Mutating an antibody Fv against Campylobacterota cytochrome c

Target, cytochrome c from Campylobacterota: MKRTLLAFITLAALTSSLYAYSQEDRIKDMRTMADALAEVQKGILYNNKKLVHDGIENLKKASKNIEITPKSDMDYSATFAKSQAVNIFRYANKVNLSMDEGKKHSALTNYTKVMNQCISCHNKIRKWNQ

Starting antibody Fv: VH: QVQLQESGPGLVKPSETLSLTCTVSGFSIDDYLLHWVRQAPGKGLEWLGVILSYGFTLYNTPFTSRLTISVDTSKNQFSLKLSSVTAADTAVYYCARDGEDDGFHWGQGTLVTVSS VL: EIVLTQSPDFQSVTPKEKVTITCRASQSVGNNLHWYQQKPDQSPKLLIKHSSTRESGIPSRFSGSGSGTDFTLTINSLEAEDAATYYCQQNFDMPITFGQGTKLEIK

Predicted structure:
Amino acid sequence: MKRTLLAFITLAALTSSLYAYSQEDRIKDMRTMADALAEVQKGILYNNKKLVHDGIENLKKASKNIEITPKSDMDYSATFAKSQAVNIFRYANKVNLSMDEGKKHSALTNYTKVMNQCISCHNKIRKWNQ
Amino acid sequence: QVQLQESGPGLVKPSETLSLTCTVSGFSIDDYLLHWVRQAPGKGLEWLGVILSYGFTLYNTPFTSRLTISVDTSKNQFSLKLSSVTAADTAVYYCARDGEDDGFHWGQGTLVTVSS
Amino acid sequence: EIVLTQSPDFQSVTPKEKVTITCRASQSVGNNLHWYQQKPDQSPKLLIKHSSTRESGIPSRFSGSGSGTDFTLTINSLEAEDAATYYCQQNFDMPITFGQGTKLEIK
Repeated sequence: MKRTLLAFITLAALTSSLYAYSQEDRIKDMRTMADALAEVQKGILYNNKKLVHDGIENLKKASKNIEITPKSDMDYSATFAKSQAVNIFRYANKVNLSMDEGKKHSALTNYTKVMNQCISCHNKIRKWNQ
Repeated sequence: QVQLQESGPGLVKPSETLSLTCTVSGFSIDDYLLHWVRQAPGKGLEWLGVILSYGFTLYNTPFTSRLTISVDTSKNQFSLKLSSVTAADTAVYYCARDGEDDGFHWGQGTLVTVSS
Repeated sequence: EIVLTQSPDFQSVTPKEKVTITCRASQSVGNNLHWYQQKPDQSPKLLIKHSSTRESGIPSRFSGSGSGTDFTLTINSLEAEDAATYYCQQNFDMPITFGQGTKLEIK
């Protein structure tokens, strides 16, 4: 079935990168990103610049490690994955700049843009809206 | 005051490597995306690639095999190397910063001519 | 890749008249569309950021509008110094792309 083949292809792609970047590494980095986003959210709500900066740093570190090996029949490319990482970096930096300027509504707007990049990647890779 | 300045040889022989450095001041390169763009004489703007302060790069597809962008945060510099150049690589090369308002702040540009 | 198509490619304009330049994106870029002015032998200069926000120091005769796929740069009461090539740029998604340019000349 297509679902079984997709799951098998995803597992095979992750296992083929075991010695460079495993499925376990990807899951850990995704959880690190989720934890960093929660830390940033808390920092925005509490007006805590240090917490926001620490969360953004952790987010950027984890996002640069993410590797997904595309196959020709998948709905995304390595270039797309890199583009998402660049955009996460861009909007993460704007969260920090907004917090430093005391513009908390702008910080929230840019935080939402970071979340949108995460969702865009998941929609392509996992076909959540299909 | 935000400044970006390109430097490097203005003349490069065919098949050799074009090498440029952008020196920046007035901002921390840790906080911004750093770009290279070129413009052949009389032509439009062509984006080459981007580098993040920790060294992550993304190159425009036609250049992936020839282009290397690097950053030296201790010197507030980032660099461009384009290998195996031909006359088609003759252009004004610009460095640029983005990440504040998503608009680019540009260097002055430097003309690189590829000629025997 | 997001293709930006400008119109017109070239326009010769009488001073003090209104000029409209359009930029059409092949897919939505939200409001992450920027306009640059480039005079001969100079680097591009940011005019309008995020579709409609004038950069500091830019004369009020320049304005931008649009969102999604259709964008417009307007120059009200053109001046001689506005003779230049104008580019739109999207910074919504990689690769970064530019329109092909619109050259304005003064009659």

The site is a helical surface where the target's hydrophobic Val86 and Phe89 lie among the basic Lys64, Lys82, Arg90 and Lys94. Antibody residues are marked HC (heavy chain) or LC (light chain), and unmarked residues belong to the target. Numbering runs sequentially along each chain. Every structure and binding effect here comes from computation, not measurement.

Each variant is compared with the parent sequence, the best design up to that point.

Problem: HC Leu52, in CDR-H2, rests against Val86 and Phe89. What does HC L52F do?

Solution: It is predicted to be severely damaging. The variant has no reliable modelled binding position, so its contacts are unknown. The phenyl ring may be too bulky for the space leucine occupies.

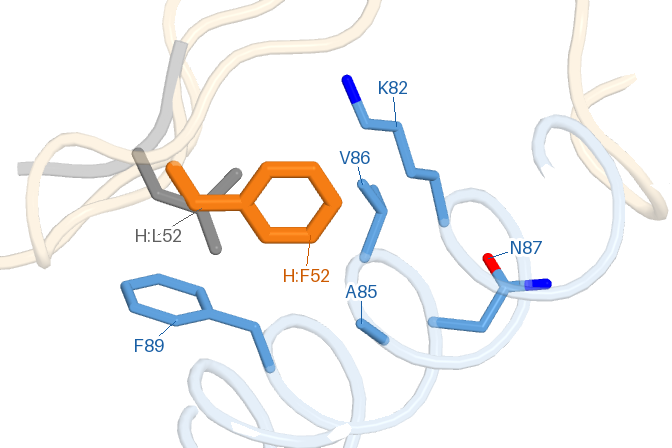
HC L52F near target Val86 and Phe89, with the old side chain gray, the new one orange and target residues blue. These views use one predicted model apiece and draw its polar contacts as dashes; a bond that most other predictions lack is treated as absent in the text.

Problem: How does HC D102L, in CDR-H3, fare?

Solution: It is expected to reduce affinity greatly. The aspartate forms salt bridges with Arg90 and Lys94, and with leucine no convincing complex emerges. This basic patch probably needs the compensating negative charge.

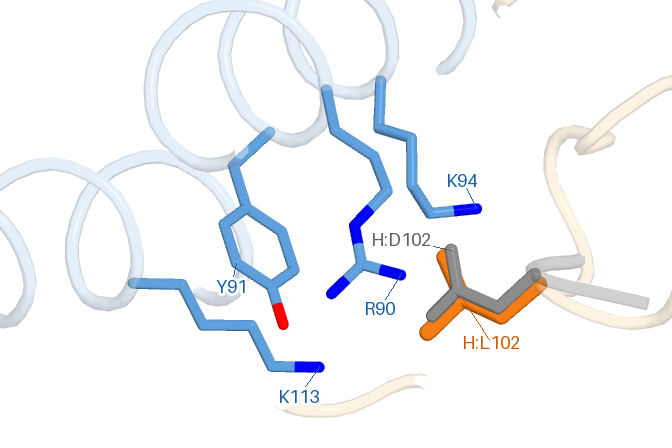
HC D102L with target Arg90, Tyr91, Lys94 and Lys113.

Problem: What follows from HC E100L, in the same loop?

Solution: This mutation is predicted to be advantageous and enters the parent sequence. Glutamate only grazes Lys94, whereas leucine lies against Arg90, Tyr91 and Lys94. Arginine and lysine have hydrocarbon stems beneath their charged tips, and these, with the tyrosine ring, plausibly offer leucine a nonpolar seat.

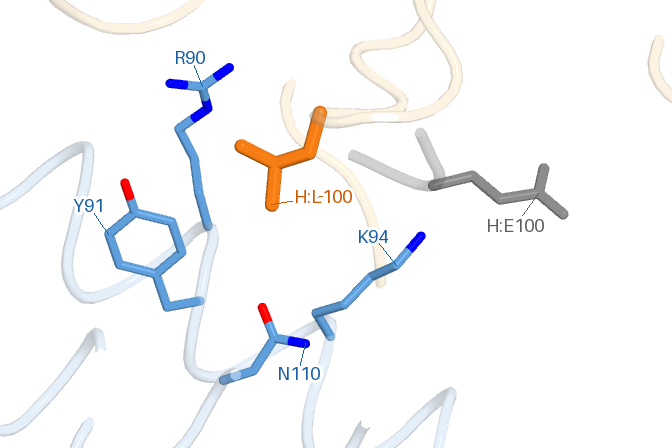
HC E100L with target Arg90, Tyr91 and Lys94.

Problem: HC Ser53, in CDR-H2, just brushes Phe89. What is the effect of HC S53V?

Solution: The calculation strongly disfavors it and cannot place the antibody with confidence. Serine's marginal contact does not explain so large an effect, though a branched valine might crowd the interface or distort the loop.

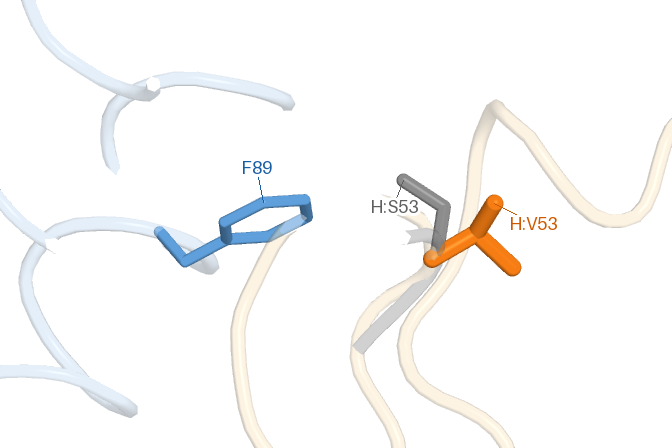
HC S53V beside target Phe89.

Problem: What happens with HC D31L, in CDR-H1?

Solution: It is predicted to be damaging. Both residues touch Leu97 and hydrogen-bond to Asn93 through the backbone, and HC Phe56 even gains contact with Glu67. The contacts leave the loss unexplained, but the position may prefer a polar side chain.

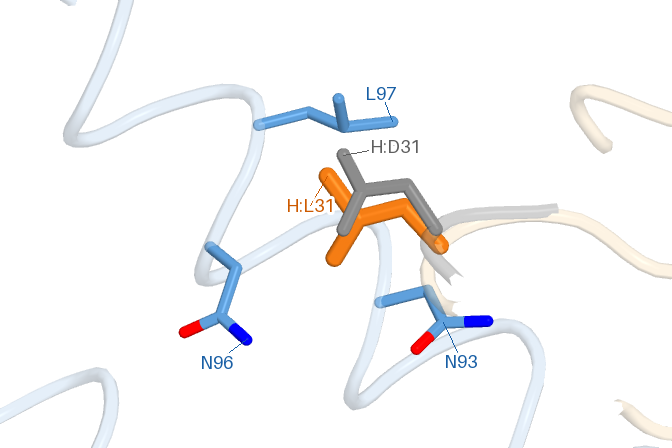
HC D31L with target Asn93, Asn96 and Leu97.

Problem: How does HC D31N/Y54D compare with the parent sequence?

Solution: The pair is predicted to be tolerated, with no clear gain, and is not kept. HC Asn31 preserves the Asn93 and Leu97 contacts. HC Asp54 gives up tyrosine's contact with Phe89 but stays against Lys64, now with a salt bridge. HC Phe56 also reaches Lys64, and HC Thr57 gains a backbone hydrogen bond to Lys82. The new interactions may roughly repay the lost aromatic packing.

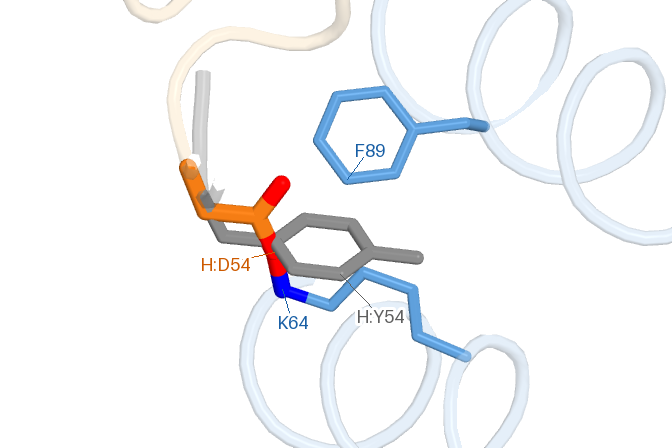
HC Y54D with target Lys64 and Phe89.

Problem: What is the result of HC Y32T/Y54F?

Solution: This variant is expected to reduce affinity. HC Phe54 retains tyrosine's contacts with Lys64 and Phe89, but HC Thr32 loses the hold its predecessor has on Leu97. In addition, HC Asp31 leaves Leu97, HC Leu33 leaves Phe89, and HC Asp102 loses its salt bridge to Lys94. Removing the HC Tyr32 ring may loosen the interface, although neither mutation is tested alone.

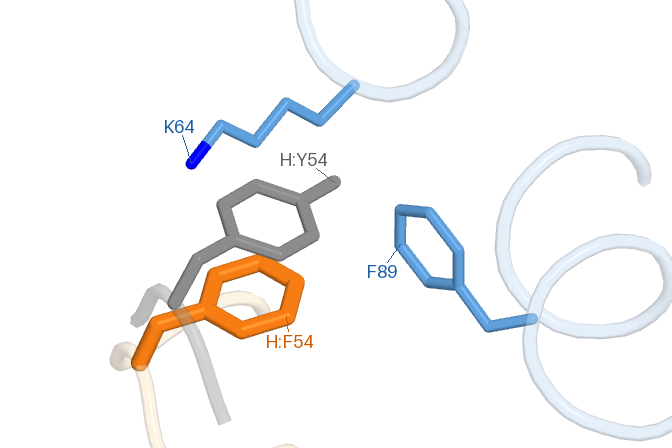
HC Y54F with target Lys64 and Phe89.

Problem: HC Asp98, in CDR-H3, forms a salt bridge with Arg90. What does HC D98N do?

Solution: It is predicted to be highly damaging, leaving no dependable bound structure. Asparagine is nearly the same size as aspartate but neutral, which suggests that the charge facing Arg90 is what matters.

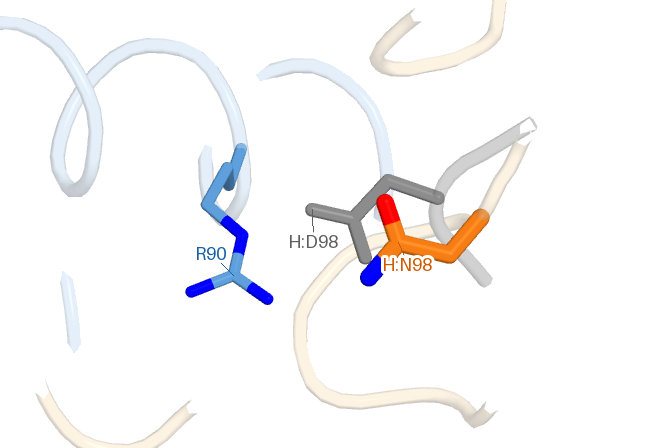
HC D98N beside target Arg90.

Problem: How does HC L52A/D101E, spanning CDR-H2 and CDR-H3, fare?

Solution: It is favored by the calculation, and both mutations join the parent sequence. HC Ala52 keeps Phe89 but no longer reaches Val86. HC Ser53 now sits against Phe89 and Lys60, hydrogen-bonding to the latter, while HC Tyr54 loses contact with Phe89. HC Glu101 gives up aspartate's salt bridge to Lys113 and only skims Lys94. A smaller residue at HC position 52 may let CDR-H2 settle better, but the credit cannot be assigned to either mutation.

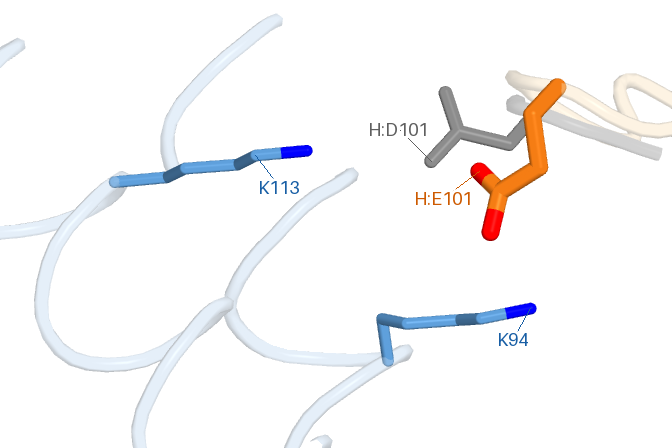
HC D101E with target Lys94 and Lys113.

Problem: What is the effect of HC F56L, in CDR-H2?

Solution: It is predicted to be neutral, so the parent sequence stands. Phenylalanine spans Lys64, Lys82, Ala85, Val86 and Phe89, while leucine keeps only Ala85 and Val86. HC Ser53 also loses Lys60 and Phe89. In possible compensation, HC Tyr54 returns to Phe89 and HC Asp30 gains a backbone hydrogen bond to Asn93.

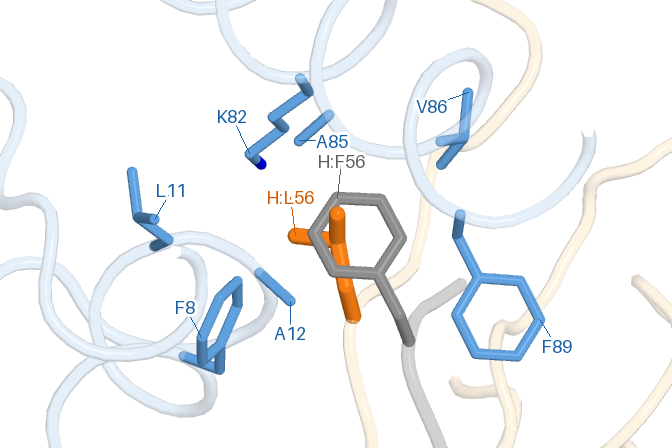
HC F56L with target residues including Lys82, Ala85, Val86 and Phe89.

Problem: What does HC D31N do on its own?

Solution: Affinity is expected to stay about the same, and the mutation is not adopted. The backbone hydrogen bond to Asn93 and the Leu97 contact both persist. Taken with the leucine variant, this suggests that polarity or shape matters more here than charge.

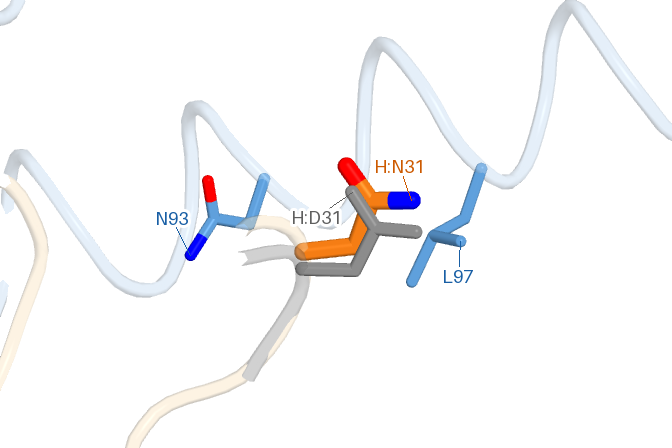
HC D31N with target Asn93 and Leu97.

Problem: What about HC D31N/LC D93S, which adds a mutation in CDR-L3?

Solution: The combination is predicted to be tolerated without benefit, leaving the parent sequence unchanged. HC Asn31 behaves as before. LC Asp93 hydrogen-bonds to Asn87, whereas serine makes no lasting target contact, so that bond appears dispensable.

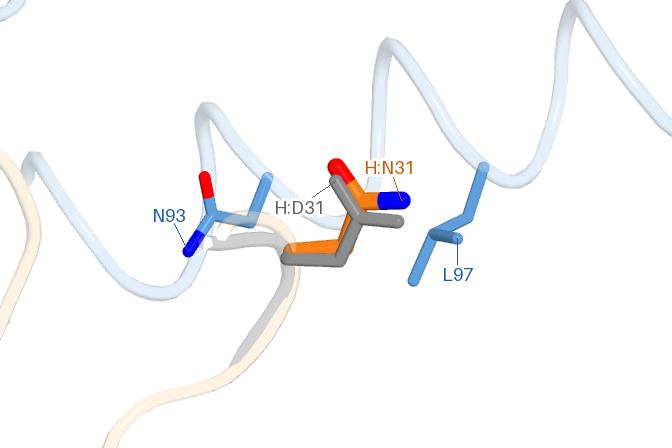
The HC D31N mutation of this pair, with target Asn93 and Leu97.

Problem: How does HC D30N, in CDR-H1, compare?

Solution: The calculation is essentially indifferent, and the aspartate stays. Either residue makes only glancing contact with Lys60 and Asn93, probably too little for its charge to count.

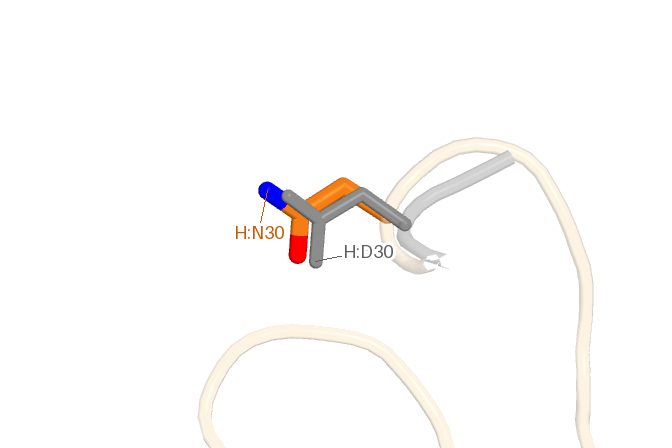
HC D30N, with no target residue near enough to be drawn.

Problem: HC Leu33, in CDR-H1, touches Val86, Phe89 and Arg90. What follows from HC L33V?

Solution: It is expected to enhance affinity and is carried forward. Valine retains only the Arg90 contact, so added packing at this position cannot account for the gain. The shorter side chain may relieve crowding.

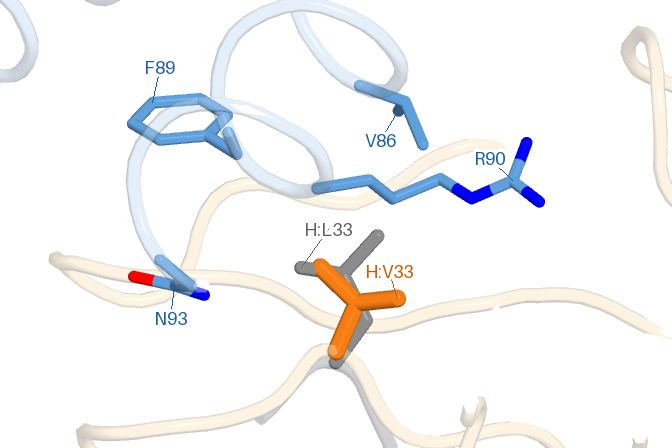
HC L33V with target Val86, Phe89, Arg90 and Asn93.

The best design overall carries HC L33V/L52A/E100L/D101E. It is strongly favored over the starting antibody by the calculation, and its interface is modelled with confidence.

Final sequence: VH: QVQLQESGPGLVKPSETLSLTCTVSGFSIDDYVLHWVRQAPGKGLEWLGVIASYGFTLYNTPFTSRLTISVDTSKNQFSLKLSSVTAADTAVYYCARDGLEDGFHWGQGTLVTVSS VL: EIVLTQSPDFQSVTPKEKVTITCRASQSVGNNLHWYQQKPDQSPKLLIKHSSTRESGIPSRFSGSGSGTDFTLTINSLEAEDAATYYCQQNFDMPITFGQGTKLEIK

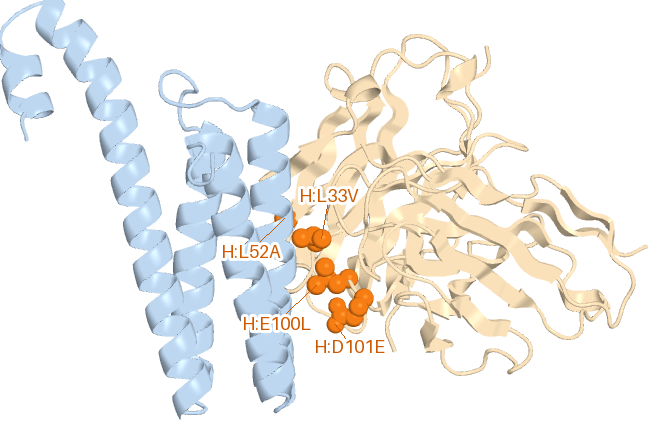
The whole final complex, with the target pale blue, the antibody pale orange and side chains that differ from the start as orange spheres.

Against this target, the predictions favor acidic and nonpolar side chains working together around Arg90 and Lys94. In the final model, HC Asp98 pairs with Arg90 and HC Asp102 with Lys94, while HC Leu100 lies against both basic residues and Tyr91. HC Val50, HC Phe56, HC Leu58 and LC Met94 give Val86 a hydrophobic cover, and leucine also serves at HC position 56. HC Tyr32 rests on Leu97 and seems worth keeping.

Near Phe89 and Arg90, the predictions favor compact residues: HC Val33, HC Ser53 and, with less certainty, HC Ala52. Negative charge appears optional at HC positions 30 and 31 and LC position 93. The changes to avoid, according to the calculation, are removing the charge of HC Asp98 or HC Asp102, adding bulk at HC positions 52 or 53, and replacing the small polar residue at HC position 31 with leucine.